The target was nucleoid-associated protein FI687_04000, from Chloroflexota.

Target sequence: MNRKMLRQAQKQSEKFQKDMAKMQQKLDSEKVETSVGGGMVKAIINGNMKLTSLHIDPEVIDPNDVEMLQDLIVTAINDGIEQIQEISNKKMSSITSGLNIPGLNI

Starting minibinder: DLRRMRRDIRDLKRDLRRLLGEPNAGKAFVDALMLVRRVINKFRGSDDPEVQRLVRELQRLSRKYRRINREGEGEEIRRGLEELVRDVERV

Here is the predicted structure of the unmutated complex.
Amino acid sequence: MNRKMLRQAQKQSEKFQKDMAKMQQKLDSEKVETSVGGGMVKAIINGNMKLTSLHIDPEVIDPNDVEMLQDLIVTAINDGIEQIQEISNKKMSSITSGLNIPGLNI
Amino acid sequence: DLRRMRRDIRDLKRDLRRLLGEPNAGKAFVDALMLVRRVINKFRGSDDPEVQRLVRELQRLSRKYRRINREGEGEEIRRGLEELVRDVERV
């Protein structure tokens, strides 16, 4: 490996690391709000896959039908996780699609 | 109460048809089940025998389809929603 190729590979690696750090910082501030049951259950999921808020309208609470509330909550949370994963995938795809490493052309 | 319930069932049918267009099948399914439950809960205390018959029919449909959201996968959930909507149309 000649020195010119080594310097170029190191420069691209540094850019990739910088882009990954920038993406992680943006993810730390990302959040999504989901709403199911016509607004009866709302959840906020952040970029670290953490549930940070859960709202349950008292109208949905029925001691004789706990399963409906469980289904609403699970659906709201899973929807939020899916949305955050999609955001992360798009940011990762943008960084990796711009990657150009000398000697490795994938 | 019967006239009011038949109007709310018409509105339920319309709202269920709209949910068929929702791209998130899981969300559409739980929203549909919640719409059905709202009608059930509104009329479950009625003394009118015909209203009670309609309440029991909606309760039967709710139980029939409840498990699909928990155990189903994308296509199963979408088909279950379509069947729920079709069954409610017959109410």
């Amino acid at each position: 490996m000649n020195r010119k190729m080594l310097r170029q590979a190191q420069k691209q690696s540094e850019k990739f690391q910088k882009d990954m750090a920038k993406m992680q910082q943006k993810l730390d501030s990302e959040k999504v709000e989901t709403s199911v049951g016509g607004g009866m259950v709302k959840a906020i999921i952040n970029g670290n896959m953490k549930l940070t808020s859960l709202h349950i309208d008292p109208e949905v609470i029925d001691p004789n039908d706990v399963e409906m509330l469980q289904d609403l909550i699970v659906t709201a949370i899973n929807d939020g996780i899916e949305q955050i994963q999609e955001i992360s995938n798009k940011k990762m795809s943008s960084i990796t699609s711009g990657l150009n490493i000398p000697g490795l052309n994938i | 109460d019967l006239r009011r319930m038949r109007r709310d069932i018409r509105d339920l049918k319309r709202d269920l048809r709209r949910l068929l267009g929702e791209p998130n099948a899981g969300k559409a399914f739980v929203d549909a089940l919640m719409l059905v439950r709202r009608v059930i809960n509104k009329f479950r205390g009625s003394d009118d025998p015909e209203v009670q018959r309609l309440v029991r029919e909606l309760q039967r449909l709710s139980r029939k389809y409840r498990r699909i959201n928990r155990e189903g996968e994308g296509e199963e959930i979408r088909r279950g929603l379509e069947e729920l909507v079709r069954d409610v149309e017959r109410v």

All structures and outcomes here were computed predictions, and none was tested experimentally.

## Variant 1: G26→L

G26, in the binder's second helix, only grazed target T75. With leucine there, predicted affinity fell, and the start remained the working design. L26 packed against T75, but binder L33 lost its packing on target M68 and binder R70 on target D71, suggesting that the added bulk shifted the fit.

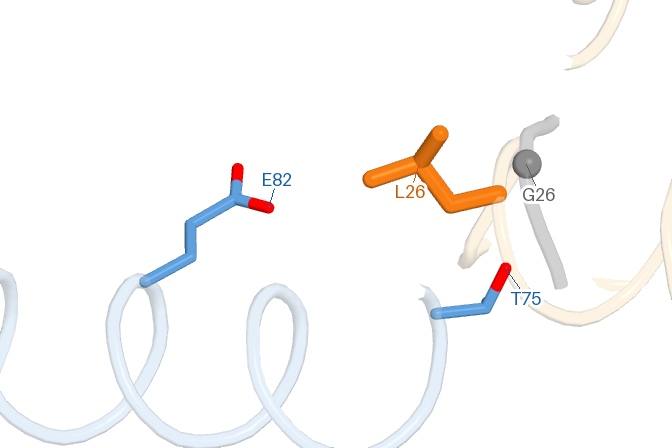
G26→L near target T75 and E82, with the old side chain gray, the new one orange and target residues blue. Here and below, any dashes link polar atoms that lie close in one sampled model; the text counts only contacts that most of the models share.

## Variant 2: R38→V/R70→A

Binder R38 brushed target G37, G38 and M40, while R70, in the third helix, packed against target E67, hydrogen-bonded to Q70 and formed a salt bridge with D71. Predicted binding was weaker, and the pair was dropped. The variant could not be placed reliably on the target. Losing R70's polar contacts was a plausible cause, though neither mutation was tested alone.

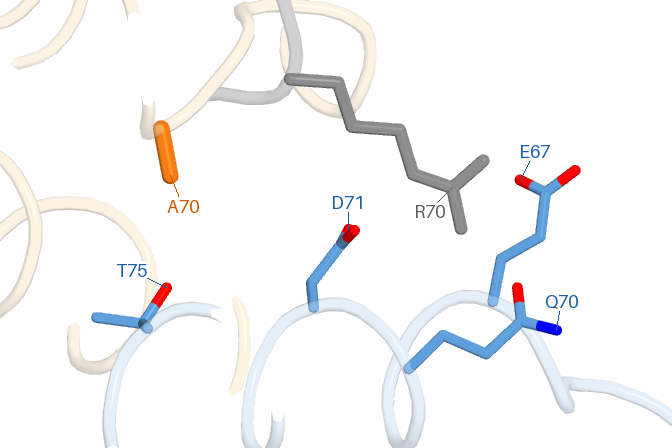
R70→A, with the variant overlaid on the earlier design's pose, near target E67, Q70, D71 and T75.

## Variant 3: E22→R/V88→L

Neither E22, in a binder loop, nor V88, in the fourth helix, consistently touched the target. Predicted affinity was essentially unchanged, and the working design stood. Both new residues also stayed off the interface, although binder K27 gained polar contacts with target S35 and D79.

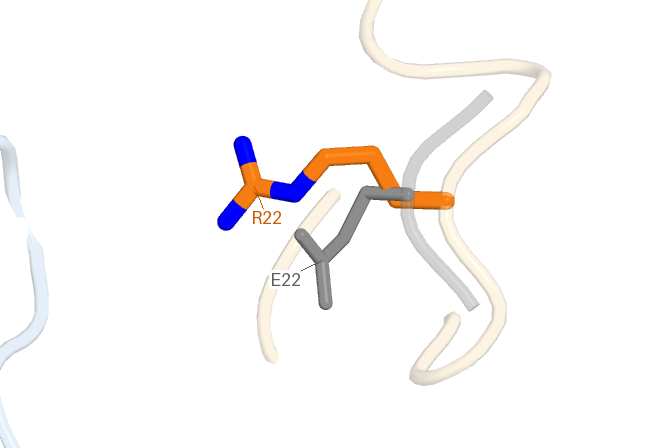
E22→R, with no target residue near enough to draw.

## Variant 4: K27→Y/R66→Q

Binder K27 rested against target V36, and binder R66 paired with target D65 and packed against M68. Predicted affinity fell sharply, and neither mutation was kept. No reliable pose emerged, so the cause could have been crowding by tyrosine, the lost charge, or both.

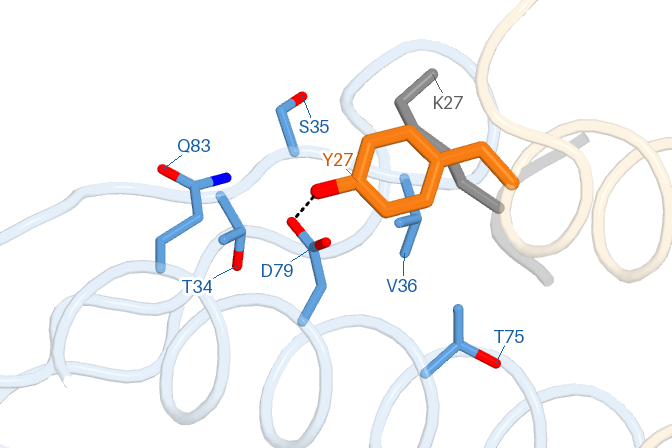
K27→Y near target S35, V36, T75 and D79.

## Variant 5: L33→R

L33, in the binder's second helix, lay against target M68. Arginine was predicted to strengthen binding and entered the working design. It kept the M68 contact and added a salt bridge to target D71, probably suiting this spot because its long stem could pack while its tip reached an acid. Binder M34 also traded target M68 for M40, and binder R66 gained a salt bridge to target E67.

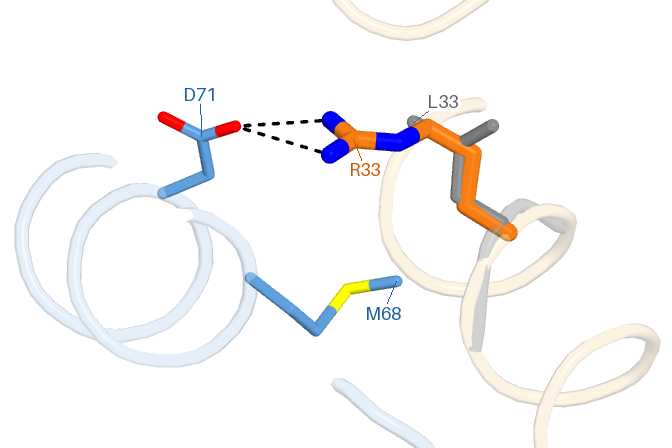
L33→R beside target M68 and D71.

## Variant 6: K27→S

Binder K27 packed against V36 on a target strand. Predicted affinity decreased with serine, so lysine stayed. S27 only skimmed target S35, V36 and T75, and was probably too short to cover that surface.

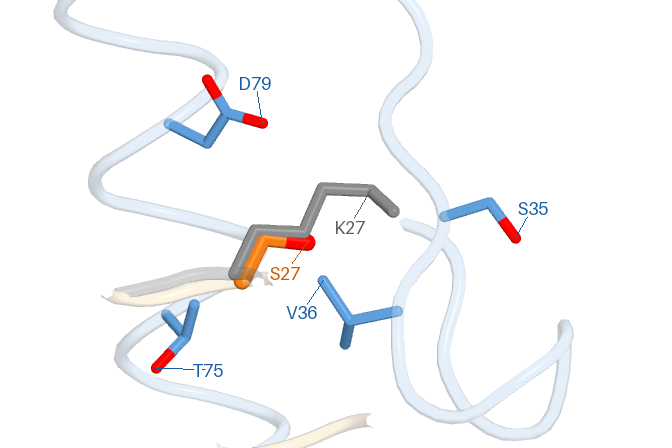
K27→S near target S35, V36, T75 and D79.

## Variant 7: R33→I

Binder R33 engaged both M68 and D71 on the target. The isoleucine variant was expected to be a weaker binder and was set aside. I33 still packed against M68 but could not form the salt bridge, supporting the inference that arginine's advantage lay in its charge.

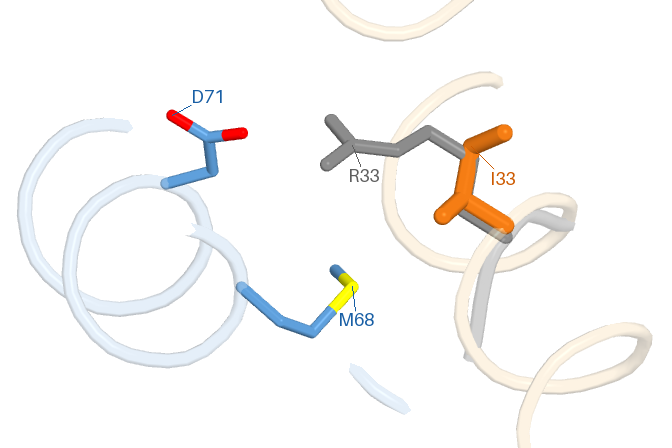
R33→I beside target M68 and D71.

## Variant 8: V30→S

Binder V30 sat against D71, L72 and T75 on a target helix. Serine was predicted to weaken binding and was not adopted. S30 made only glancing contacts, and new polar interactions elsewhere apparently could not make up for the lost nonpolar packing.

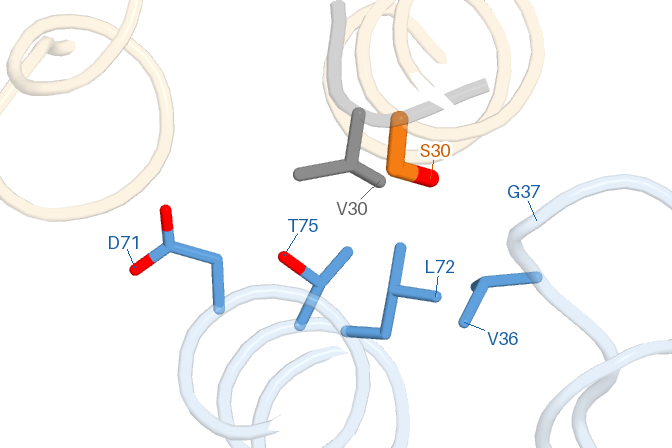
V30→S among target V36, G37, D71, L72 and T75.

## Variant 9: K27→V/M34→F

Binder K27 touched target V36, and binder M34 lay against target G37, M40 and V60. Predicted affinity rose, and both mutations were carried forward. V27 packed against target V36, T75 and D79, while F34 kept methionine's contacts and also reached target M68 and L72. Fuller coverage of this largely hydrophobic surface probably helped, but the two contributions could not be separated.

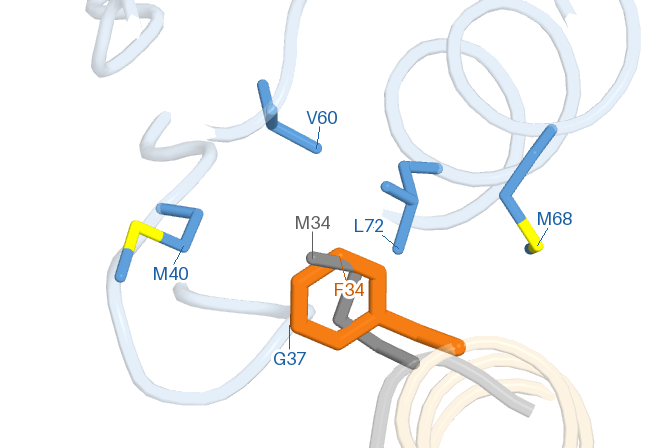
M34→F among target G37, M40, V60, M68 and L72.

## Variant 10: R33→L/N41→R

Binder R33 packed against target M68 and paired with D71, while binder N41 scarcely reached target D62. Predicted binding was stronger, making this the working design. R41 formed a salt bridge with D62 and hydrogen-bonded to the target backbone at E59 and I61. L33 kept only M68, but binder R66 now paired with D71, and binder R44 with D62. These gains may have outweighed the loss of R33's salt bridge.

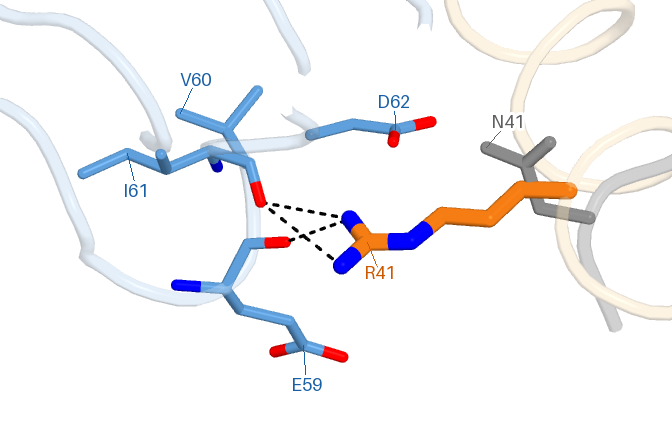
N41→R beside target E59, V60, I61 and D62.

## Variant 11: R37→A/R66→F

Binder R37 paired with target D65 and touched M68, while binder R66 formed salt bridges with target E67 and D71. Predicted affinity decreased, and both arginines stayed. A37 still touched M68, and F66 packed against E67, M68 and D71. Packing seemed a poor substitute for charge pairing on this acidic surface.

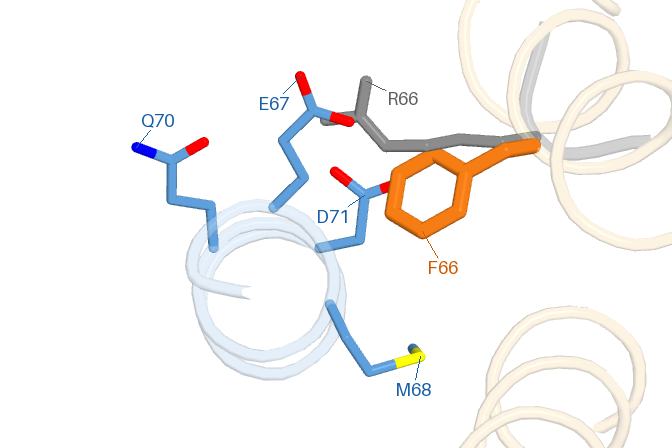
R66→F near target E67, M68, Q70 and D71.

## Variant 12: R41→G/R66→N

Binder R41 held target D62 and the nearby backbone, and binder R66 paired with target E67 and D71. Together the mutations were predicted to weaken binding, and they were discarded. G41 made no lasting contact and N66 hardly reached D71, so lost salt bridges at either site could have been responsible.

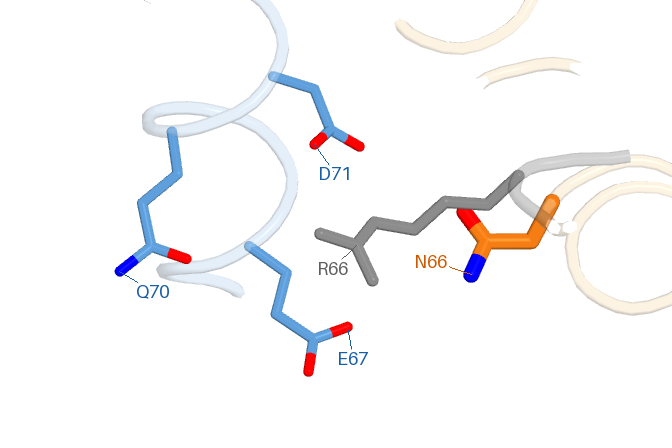
R66→N near target E67, Q70 and D71.

## Variant 13: D11→R

D11, in the binder's first helix, lay outside the interface. Reversing its charge left predicted affinity about the same, and the mutation was not kept. R11 found no stable partner either, suggesting that positive charge needed a target residue within reach to help.

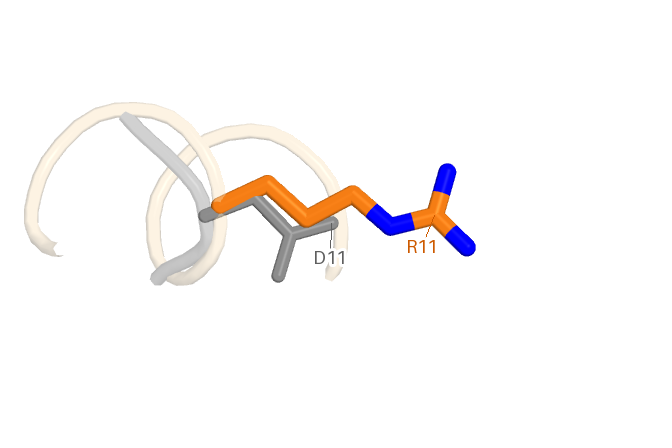
D11→R, with no target residue close enough to show.

## Variant 14: R37→M/R41→Y

Binder R37 and R41 formed salt bridges with target D65 and D62, respectively. Predicted binding was weaker after their replacement, and the working design stood. M37 touched target M68, and Y41 hydrogen-bonded to D65 but lacked arginine's hold on D62 and the backbone. That loss was a likely cause, although binder R66 also changed partners.

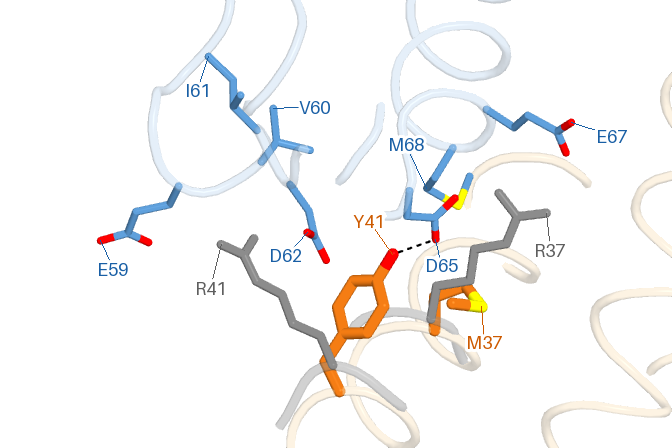
R37→M/R41→Y near target E59, I61, D62, D65 and M68.

## Variant 15: R70→Q

In the working design at this stage, binder R70 only brushed target D71. Predicted affinity held roughly steady with glutamine, and arginine was retained. Q70 made no persistent contact, but there was apparently little to lose in this arrangement.

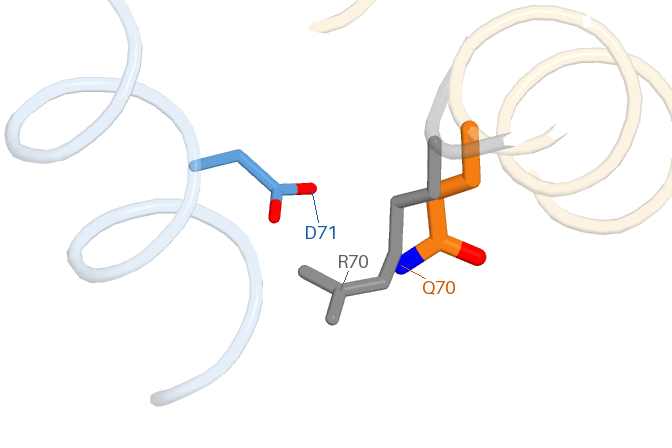
R70→Q near target D71.

## Variant 16: R37→S

Binder R37 packed against target D65 and M68, forming a salt bridge with D65. Predicted affinity increased, and serine joined the working design. S37 kept the M68 contact, while binder R66 moved from target E67 and D71 to D65 and M68, and binder R70 gained a salt bridge to E67. The smaller residue may have let these arginines share the acids more favorably.

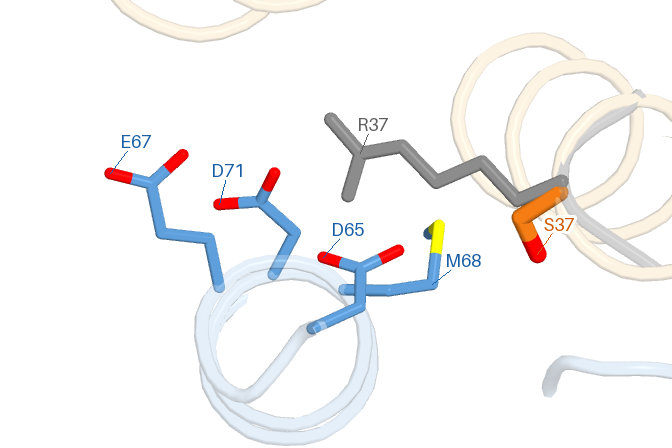
R37→S near target D65, E67, M68 and D71.

## Variant 17: R66→V/R70→N

Binder R66 engaged target D65 and M68, and binder R70 paired with target E67 and D71. This variant was expected to be a much weaker binder and was rejected. Both new residues merely grazed D71. Binder L33 also lost target M68, and binder R41 lost target D62, suggesting that removing both charges loosened the wider interface.

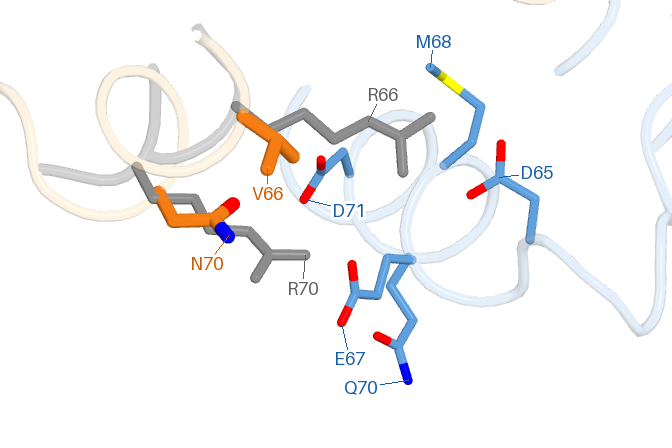
R66→V/R70→N near target D65, E67, M68, Q70 and D71.

## What the predictions favored

The best design was variant 16, which carried K27→V/M34→F/R37→S/N41→R. Its predicted binding was far stronger than that of the start, and its interface was modelled with confidence.

Final sequence: DLRRMRRDIRDLKRDLRRLLGEPNAGVAFVDALFLVSRVIRKFRGSDDPEVQRLVRELQRLSRKYRRINREGEGEEIRRGLEELVRDVERV

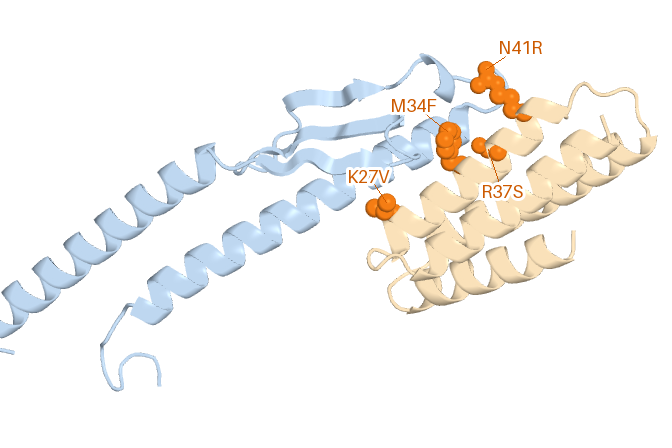
The final complex, with the target pale blue, the binder pale orange and side chains that differ from the start as orange spheres.

The predictions favored a nonpolar center on the binder's second helix. V27 and V30 covered the surface around target V36 and T75, L33 met target M68, and the ring of F34 spanned target M40, V60, M68 and L72. V27 and F34 were supported only as a pair. Arginine also suited position 33 in an earlier setting, where it reached target D71. Binder N24 and D31 hydrogen-bonded to target D79 and the G37 backbone, respectively, but were never varied.

Around that center, the predictions favored long, positive side chains facing the target's acids: binder R41 and R44 at D62, R66 at D65, and R70 at E67 and D71. More charge was not always better, since serine outperformed arginine at binder position 37 and arginines added away from the interface made no clear difference.

The predictions argued against leucine at binder position 26 and serine at 27 or 30. Every variant that removed R41 or R66 also had lower predicted affinity, although each carried a second mutation. The steepest predicted losses came when R66 was replaced alongside K27→Y or R70→N.